Researcher: The target is a PemK/MazF family toxin from a type II toxin-antitoxin system of Candidatus Microthrix sp., and the binder is a nanobody.

Target: MIARGRIWWTRLDKVRPAVIVSSDDVCDLEFWQIHVAPITSAAWHEDFPASVPVRLVEVSSSSYVSTLDTQLVARSHLVEHIGQLSSVEMQAVDAALRSVLGL

Starting design: QVKLQQSGGGLVQPGGSLRLSCAASESLTVRNLMGWYRQAPGNQRELVATISFGGITDYADSVKGRFTISRDNAKNTVYLQMNNLEPGDTAVYYCNLRQLSPSLGIFEYWGQGTQVTVSS

A model of the two together, with the target as the first chain:
Amino acid sequence: MIARGRIWWTRLDKVRPAVIVSSDDVCDLEFWQIHVAPITSAAWHEDFPASVPVRLVEVSSSSYVSTLDTQLVARSHLVEHIGQLSSVEMQAVDAALRSVLGL
Amino acid sequence: QVKLQQSGGGLVQPGGSLRLSCAASESLTVRNLMGWYRQAPGNQRELVATISFGGITDYADSVKGRFTISRDNAKNTVYLQMNNLEPGDTAVYYCNLRQLSPSLGIFEYWGQGTQVTVSS
Repeated sequence: MIARGRIWWTRLDKVRPAVIVSSDDVCDLEFWQIHVAPITSAAWHEDFPASVPVRLVEVSSSSYVSTLDTQLVARSHLVEHIGQLSSVEMQAVDAALRSVLGL
Repeated sequence: QVKLQQSGGGLVQPGGSLRLSCAASESLTVRNLMGWYRQAPGNQRELVATISFGGITDYADSVKGRFTISRDNAKNTVYLQMNNLEPGDTAVYYCNLRQLSPSLGIFEYWGQGTQVTVSS
């Protein structure tokens, strides 16, 4: 279940939920590392002005996918599959990633 | 609102063992990550161990090989078996539950804390 848009408990600074943002082609390279974007409720994201290109994708009233804080992890850091984003949520993540990366 | 009820703890001599328990008020799922933290006076609360619903464990370096986290999903309970206790393990131990709700809300719950004292 390592595929783009899947949500996993992931070993980062601590074990957190994160969304896989690597393409499915990259996910299929069994030895290759995976890019993830953490899901956070951290209020520090609210300190950025709305005009800054920090793209927090709201996924509930109090939680966000942090596309600015994407991290590359070994597959062994993917602890346990939780679920997946909807296609609408993933479209918002896609748009945020394009914006953050200047694409 | 999930409630976490802890039990266990107490006073033990160095080299001794204790077992902590933590029962959750609701059924656990893959959306829950449970663990133990500890806090000595004057220090920040630090991670001791976590366990996923599927039983995948992670440990702080300071406790590897001495502590074992385990779970009983039928009882919605996690345990911390603490062996070869040292004076540096003296702290209040807190059960923790992190939840990613189906609506993707992040929630965190803490047990009431239990004192573990390791002294000669």

How does it sit?

Modeller: Every structure and binding effect here is computed, not measured. Numbering is sequential along each chain, with no antibody scheme. In CDR1, Leu33 lies against target Trp9 and Val15. CDR2 hydrogen-bonds to the target strand carrying Glu80, and its Asp58 forms a salt bridge with target Arg11. In CDR3, Leu100, Leu104 and Ile106 cover a largely nonpolar target patch including Ile7, Pro17, Ile39 and Val59. This design is our first template, meaning the best so far, against which each variant is judged.

Researcher: Suppose the binder had isoleucine in place of Val30 and phenylalanine in place of Gly54. Would it bind more poorly?

Modeller: Yes, far more poorly, by prediction. In the template, their backbones hydrogen-bond to target Trp9 and Glu80 respectively. The variant cannot be placed reliably, so crowding by the larger side chains is only a guess.

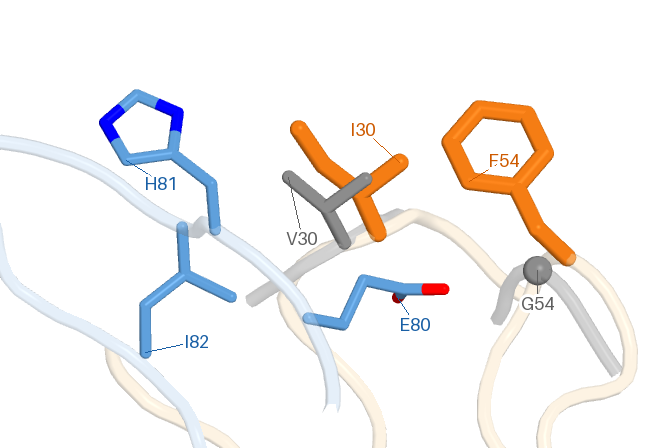
Isoleucine at 30 and phenylalanine at 54 near Glu80, His81 and Ile82, with old side chains gray, new ones orange and target residues blue. Dashes in these pictures mark polar contacts in a single prediction; the discussion ignores those that don't recur across predictions.

Researcher: Are valine in place of Ser52 and tyrosine in place of Phe53 likely to make it stickier?

Modeller: Yes, it is predicted to be stickier, and this becomes the template. Ser52 hydrogen-bonds to target Glu80; valine gives up that bond but nestles against Trp9 and Val79 as well as Glu80. Position 53 keeps its backbone bond to Glu80, so the added nonpolar contact is the likelier cause.

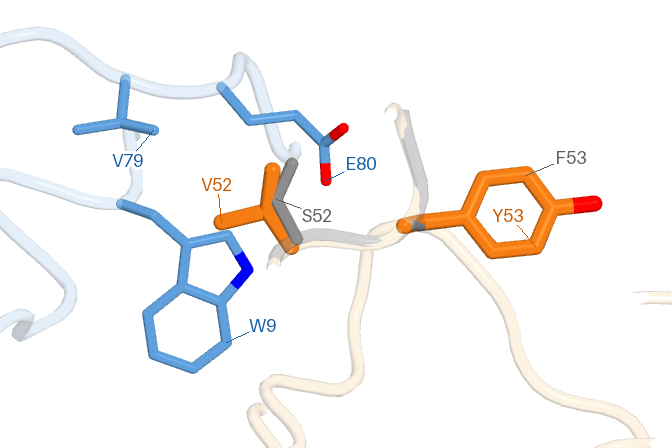
Valine at 52 and tyrosine at 53, with target Trp9, Val79 and Glu80.

Researcher: Does affinity rise with isoleucine in place of Val52, phenylalanine in place of Leu100 and threonine in place of Gly105?

Modeller: No, predicted affinity falls sharply. Leu100 fits among target Ile7, Pro17, Ile39 and Ile82, while Gly105 grazes a run of serines. All three substitutions add bulk, but without a trustworthy pose none can be singled out.

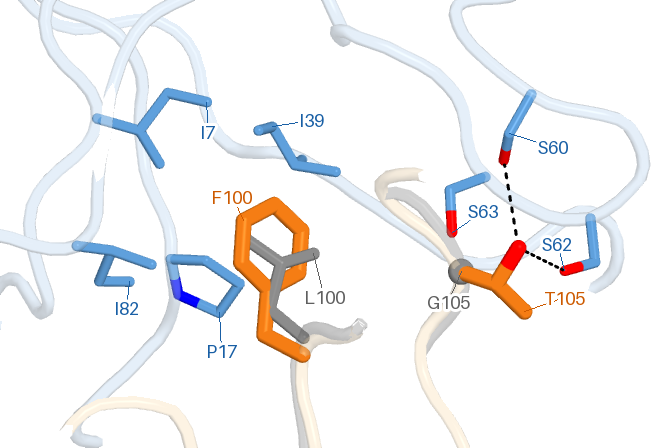
Phenylalanine at 100 and threonine at 105, with target Pro17, Ile39, Ser62 and Ile82.

Researcher: Do threonine in place of Val52 and leucine in place of Gln99 leave binding unchanged?

Modeller: No, computed binding drops a long way. Position 99 makes no lasting contact either way. Threonine resembles valine in shape, but its hydroxyl bonds to target Glu80 and the contacts with Trp9 and Val79 disappear, as do backbone bonds from binder Val30 and Tyr53. That suggests 52 should be nonpolar.

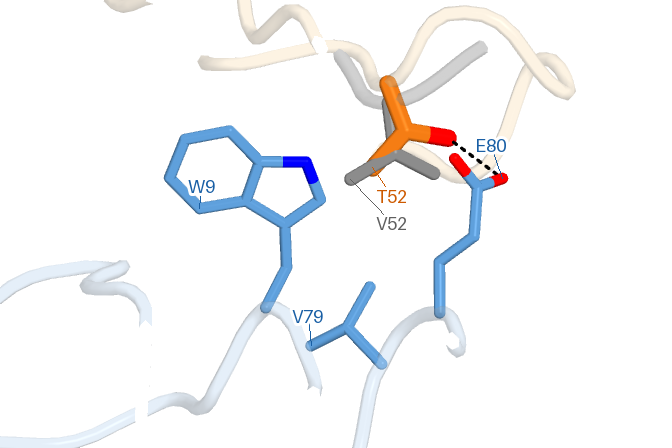
Threonine at 52, with target Trp9, Val79 and Glu80.

Researcher: With leucine in place of Val30 and glycine in place of Ser103, is affinity lost or gained?

Modeller: It is predicted to be lost. Leucine keeps valine's contacts with target Trp9 and Glu80, and 103 only skims the target either way. Binder Leu100 slips off Ile39; perhaps glycine loosens CDR3, but the contacts don't settle it.

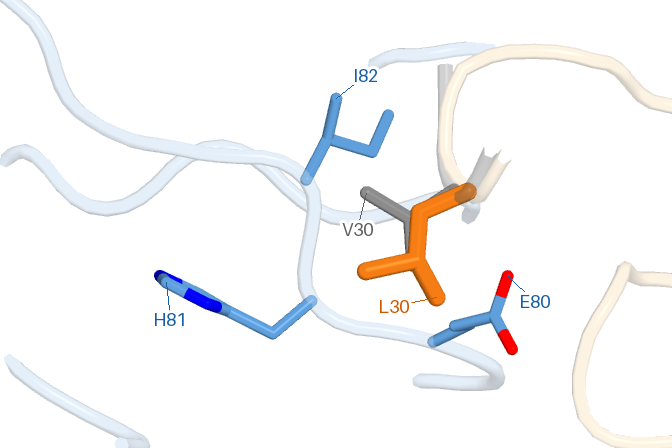
Leucine at 30, with target Glu80, His81 and Ile82.

Researcher: With phenylalanine in place of Gly54 and isoleucine in place of Leu100, would binding suffer?

Modeller: Yes, badly, in the model. Phenylalanine keeps the backbone bond and leans on target Glu80, a poor partner for a nonpolar ring. Isoleucine, branching nearer the backbone, retains Pro17 and Ile82 but loses Ile7 and Ile39. Either could be costly.

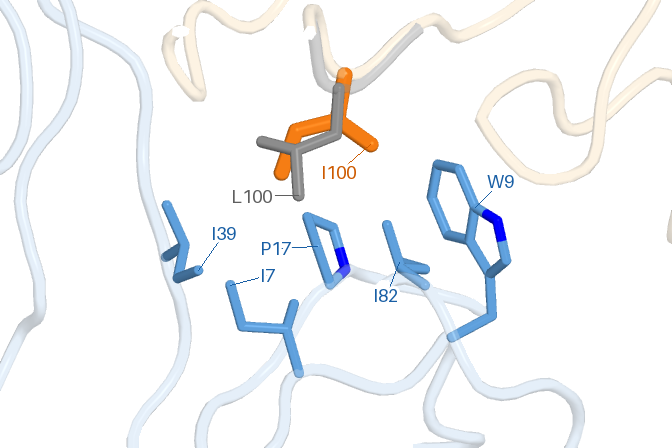
Isoleucine at 100, with target Ile7, Pro17, Ile39 and Ile82.

Researcher: Suppose we had leucine in place of Val30 and aspartate in place of Arg98. A poorer binder?

Modeller: No, it is expected to be about as good, and the template stays. Leucine again mimics valine. Aspartate turns a like-charge encounter with target Lys14 into a salt bridge, yet the pair brings no gain. The cost of taking a charge out of water may offset the attraction.

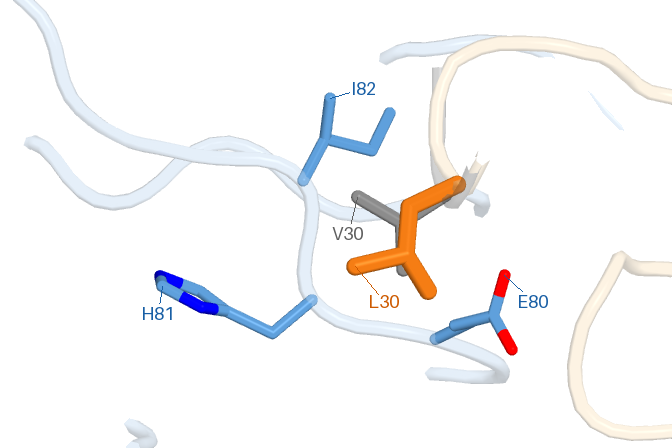
Leucine at 30 beside target Glu80, His81 and Ile82.

Researcher: Are tyrosine in place of Leu33, alanine in place of Ile56 and arginine in place of Ser103 likely to make it stickier?

Modeller: No, less sticky, the prediction says. Tyrosine still meets target Trp9 and Val15, but binder Val52 loses Trp9. Alanine no longer reaches Val79, and arginine finds no steady partner. Thinner nonpolar packing plausibly explains the loss.

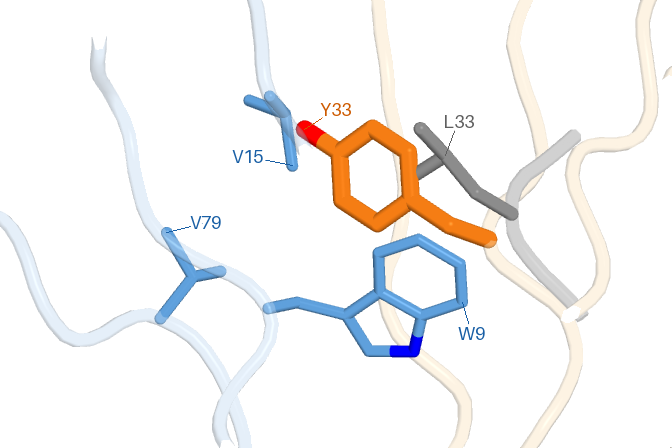
Tyrosine at 33, with target Trp9, Val15 and Val79.

Researcher: Is affinity enhanced by serine in place of both Val30 and Val52?

Modeller: No, predicted affinity is greatly diminished. Ser30 loses the backbone bond to target Trp9 and hardly reaches Glu80. Ser52, like threonine, bonds to Glu80 but leaves Trp9 and Val79. A hydroxyl again seems a poor trade for packing there, although position 30 may share the blame.

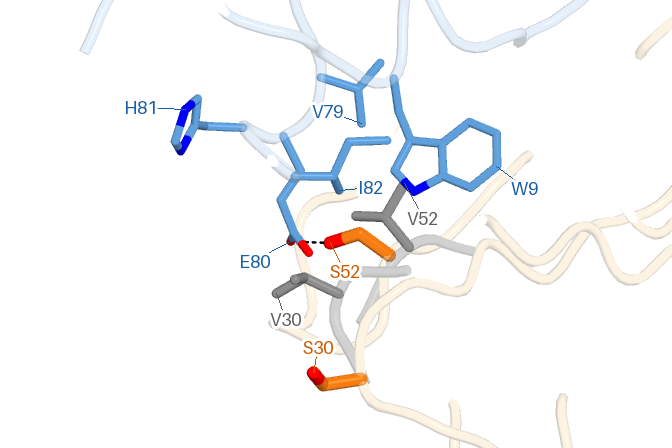
Serines at 30 and 52, with target Trp9, Val79 and Glu80.

Researcher: Do isoleucine in place of Val52 and tryptophan in place of Leu100 leave binding unchanged?

Modeller: No, modelled binding falls steeply, and no dependable pose emerges. The valine's spot by target Trp9 or the leucine's by Pro17 may have no spare room. Both variants with Ile52 also carry a ring at 100, so the effects cannot be separated.

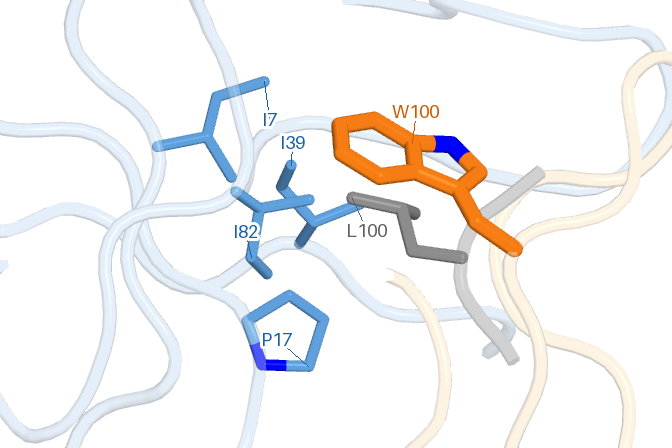
Tryptophan at 100, laid onto the template's pose, with target Ile7, Pro17, Ile39 and Ile82.

Researcher: Does a variant with methionine in place of Arg31 and asparagine in place of Gly105 lose or gain affinity?

Modeller: It loses a great deal of predicted affinity. In the template, Arg31 rests on target Ile82 and Gly105 brushes Ser60, Ser62 and Ser63. The variant's placement is too uncertain for contacts to explain the drop.

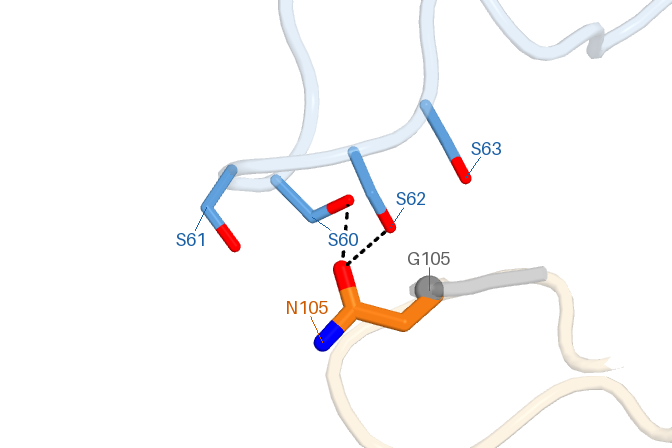
Asparagine at 105, with target Ser60 to Ser63.

Researcher: With tyrosine in place of Arg98 and glutamine in place of Gly105, would binding suffer?

Modeller: No, it is predicted to improve, giving a new template. Tyrosine removes the positive charge near target Lys14 and lays its ring against Trp9 and Pro17. Glutamine hydrogen-bonds to target Ser61, perhaps helped by its length, and binder Leu104 gains a backbone bond to Ser60. Both substitutions make sensible contacts, so the credit stays with the pair.

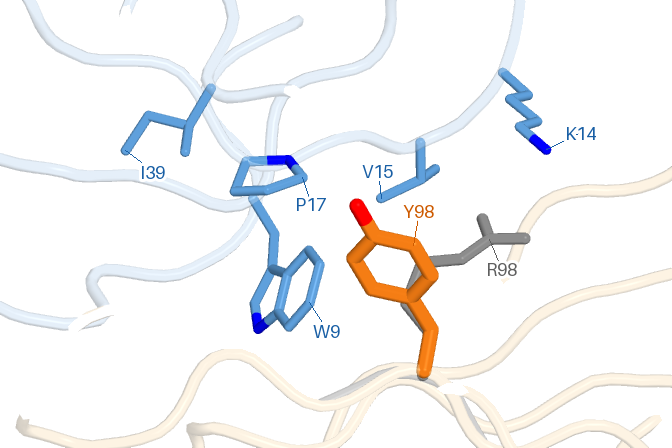
Tyrosine at 98, with target Trp9, Lys14 and Pro17.

Researcher: Suppose there were alanine in place of Arg31 and asparagine in place of Gly54. Would binding be poorer?

Modeller: No, it is computed to be similar, so neither is kept. Alanine still touches target Ile82. Asparagine adds hydrogen bonds to Glu80 and the Val79 backbone, but binder Val30, Val52 and Leu100 each lose a contact, which may cancel the benefit.

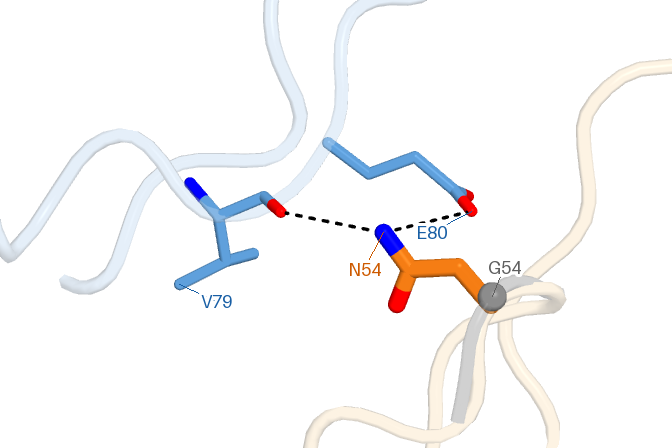
Asparagine at 54, with target Val79 and Glu80.

Researcher: Are phenylalanine in place of Arg31 and glutamate in place of Tyr98 likely to make it stickier?

Modeller: No, far less sticky by prediction, with no credible pose. Glutamate removes the ring that lies on target Trp9 and Pro17. Since aspartate was tolerated there, negative charge alone is a doubtful explanation, and phenylalanine beside Ile82 may also matter.

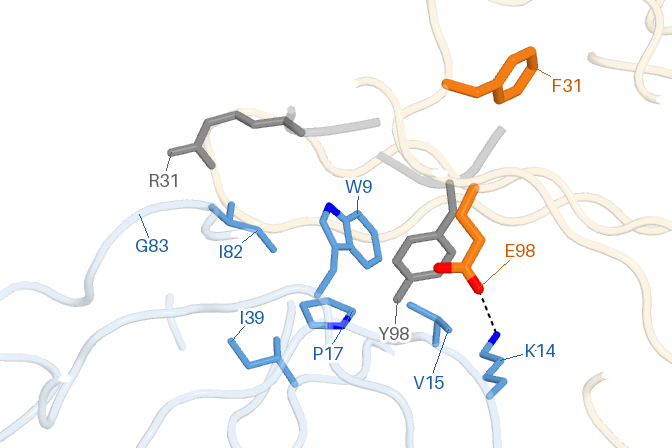
Glutamate at 98 and phenylalanine at 31, with target Trp9, Lys14, Pro17 and Ile82.

Researcher: Is affinity enhanced with histidine in place of Arg31, asparagine in place of Leu104 and leucine in place of Ile106?

Modeller: No, predicted affinity is comparable, and the template stands. Histidine keeps target Ile82. Asparagine loses the packing against Val59 but preserves the backbone bonds to Ser60 and Ser63, which need no particular side chain. Leu106 adds Ile39, possibly compensating.

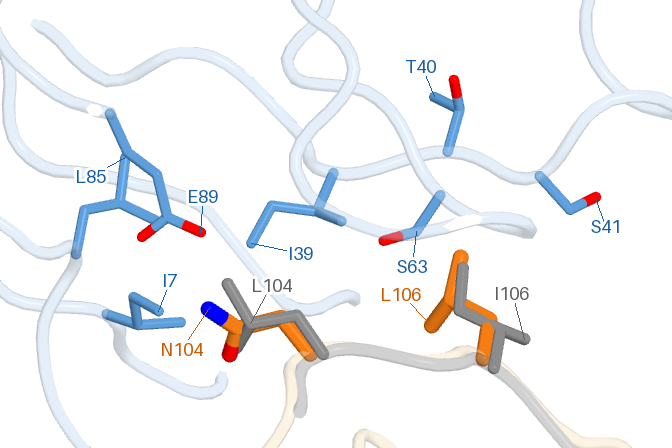
Asparagine at 104 and leucine at 106, with target Ile39, Thr40, Ser41 and Ser63.

Researcher: Do histidine in place of Arg31, phenylalanine in place of Tyr53 and serine in place of Gly54 leave binding unchanged?

Modeller: No, computed binding goes up, and this becomes the template. Histidine stays on target Ile82, and phenylalanine keeps the backbone bond to Glu80. Serine adds a hydrogen bond to Glu80 with no contacts lost elsewhere. That small donor is a plausible cause, though not an isolated one.

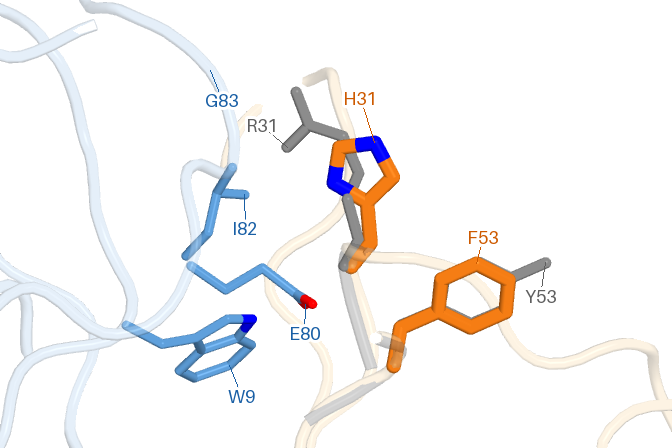
Histidine at 31 and phenylalanine at 53, with target Trp9, Glu80 and Ile82.

Researcher: With serine in place of His31, tyrosine in place of Phe53 and leucine in place of Ile106, is affinity lost or gained?

Modeller: The prediction is a loss. Serine only grazes target Ile82, while tyrosine keeps the Glu80 bond. Leucine reaches Ile39 but gives up Ser41 and the backbone bond to Ser62, and binder Tyr98 loses Pro17. Leu106 also appeared in a variant that held steady, so the loss may depend on the combination.

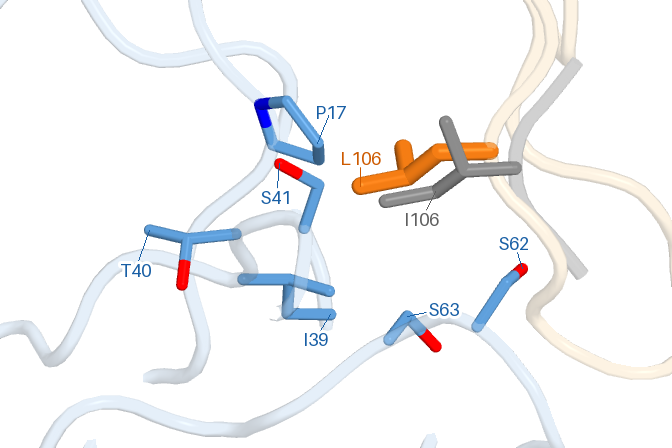
Leucine at 106, with target Ile39, Thr40, Ser41, Ser62 and Ser63.

Researcher: Which design is best overall?

Modeller: The current template, which has a confidently modelled interface and is predicted to bind far better than the start. It carries His31, Val52, Ser54, Tyr98 and Gln105.

Final design: QVKLQQSGGGLVQPGGSLRLSCAASESLTVHNLMGWYRQAPGNQRELVATIVFSGITDYADSVKGRFTISRDNAKNTVYLQMNNLEPGDTAVYYCNLYQLSPSLQIFEYWGQGTQVTVSS

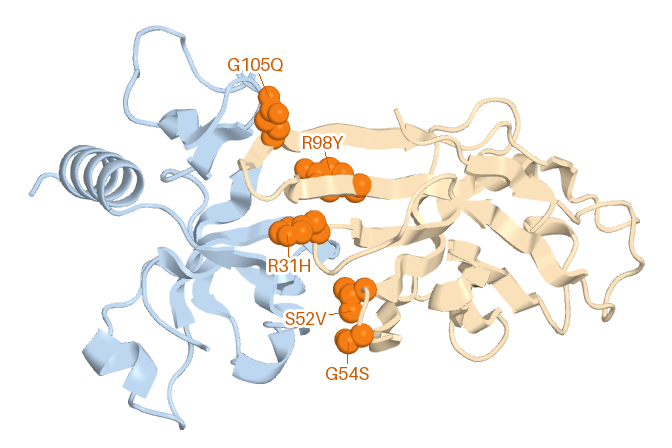
The whole final complex, target pale blue and binder pale orange, with side chains that differ from the start as orange spheres.

Researcher: What does this target want from a binder?

Modeller: The predictions favor nonpolar packing bordered by hydrogen bonds. Around target Trp9, Val15, Pro17 and Val79, they favor Leu33, Val52, Ile56 and an aromatic at 98, with Leu100 reaching Ile39 and Ile82. Target Glu80 suits backbone bonds from binder positions 53 and 54, plus a small donor at 54. Gln105 and the neighbouring CDR3 backbone engage the target's Ser60 to Ser63 stretch, while Asp58 pairs with Arg11 and Val30 bonds to Trp9.

They disfavor a hydroxyl or extra bulk at 52, phenylalanine at 54, replacing Leu100, and trimming Ile56. These substitutions all came with others, so the warnings are inferences. An added salt bridge or hydrogen bond does not guarantee a predicted gain, especially when packing is lost with it.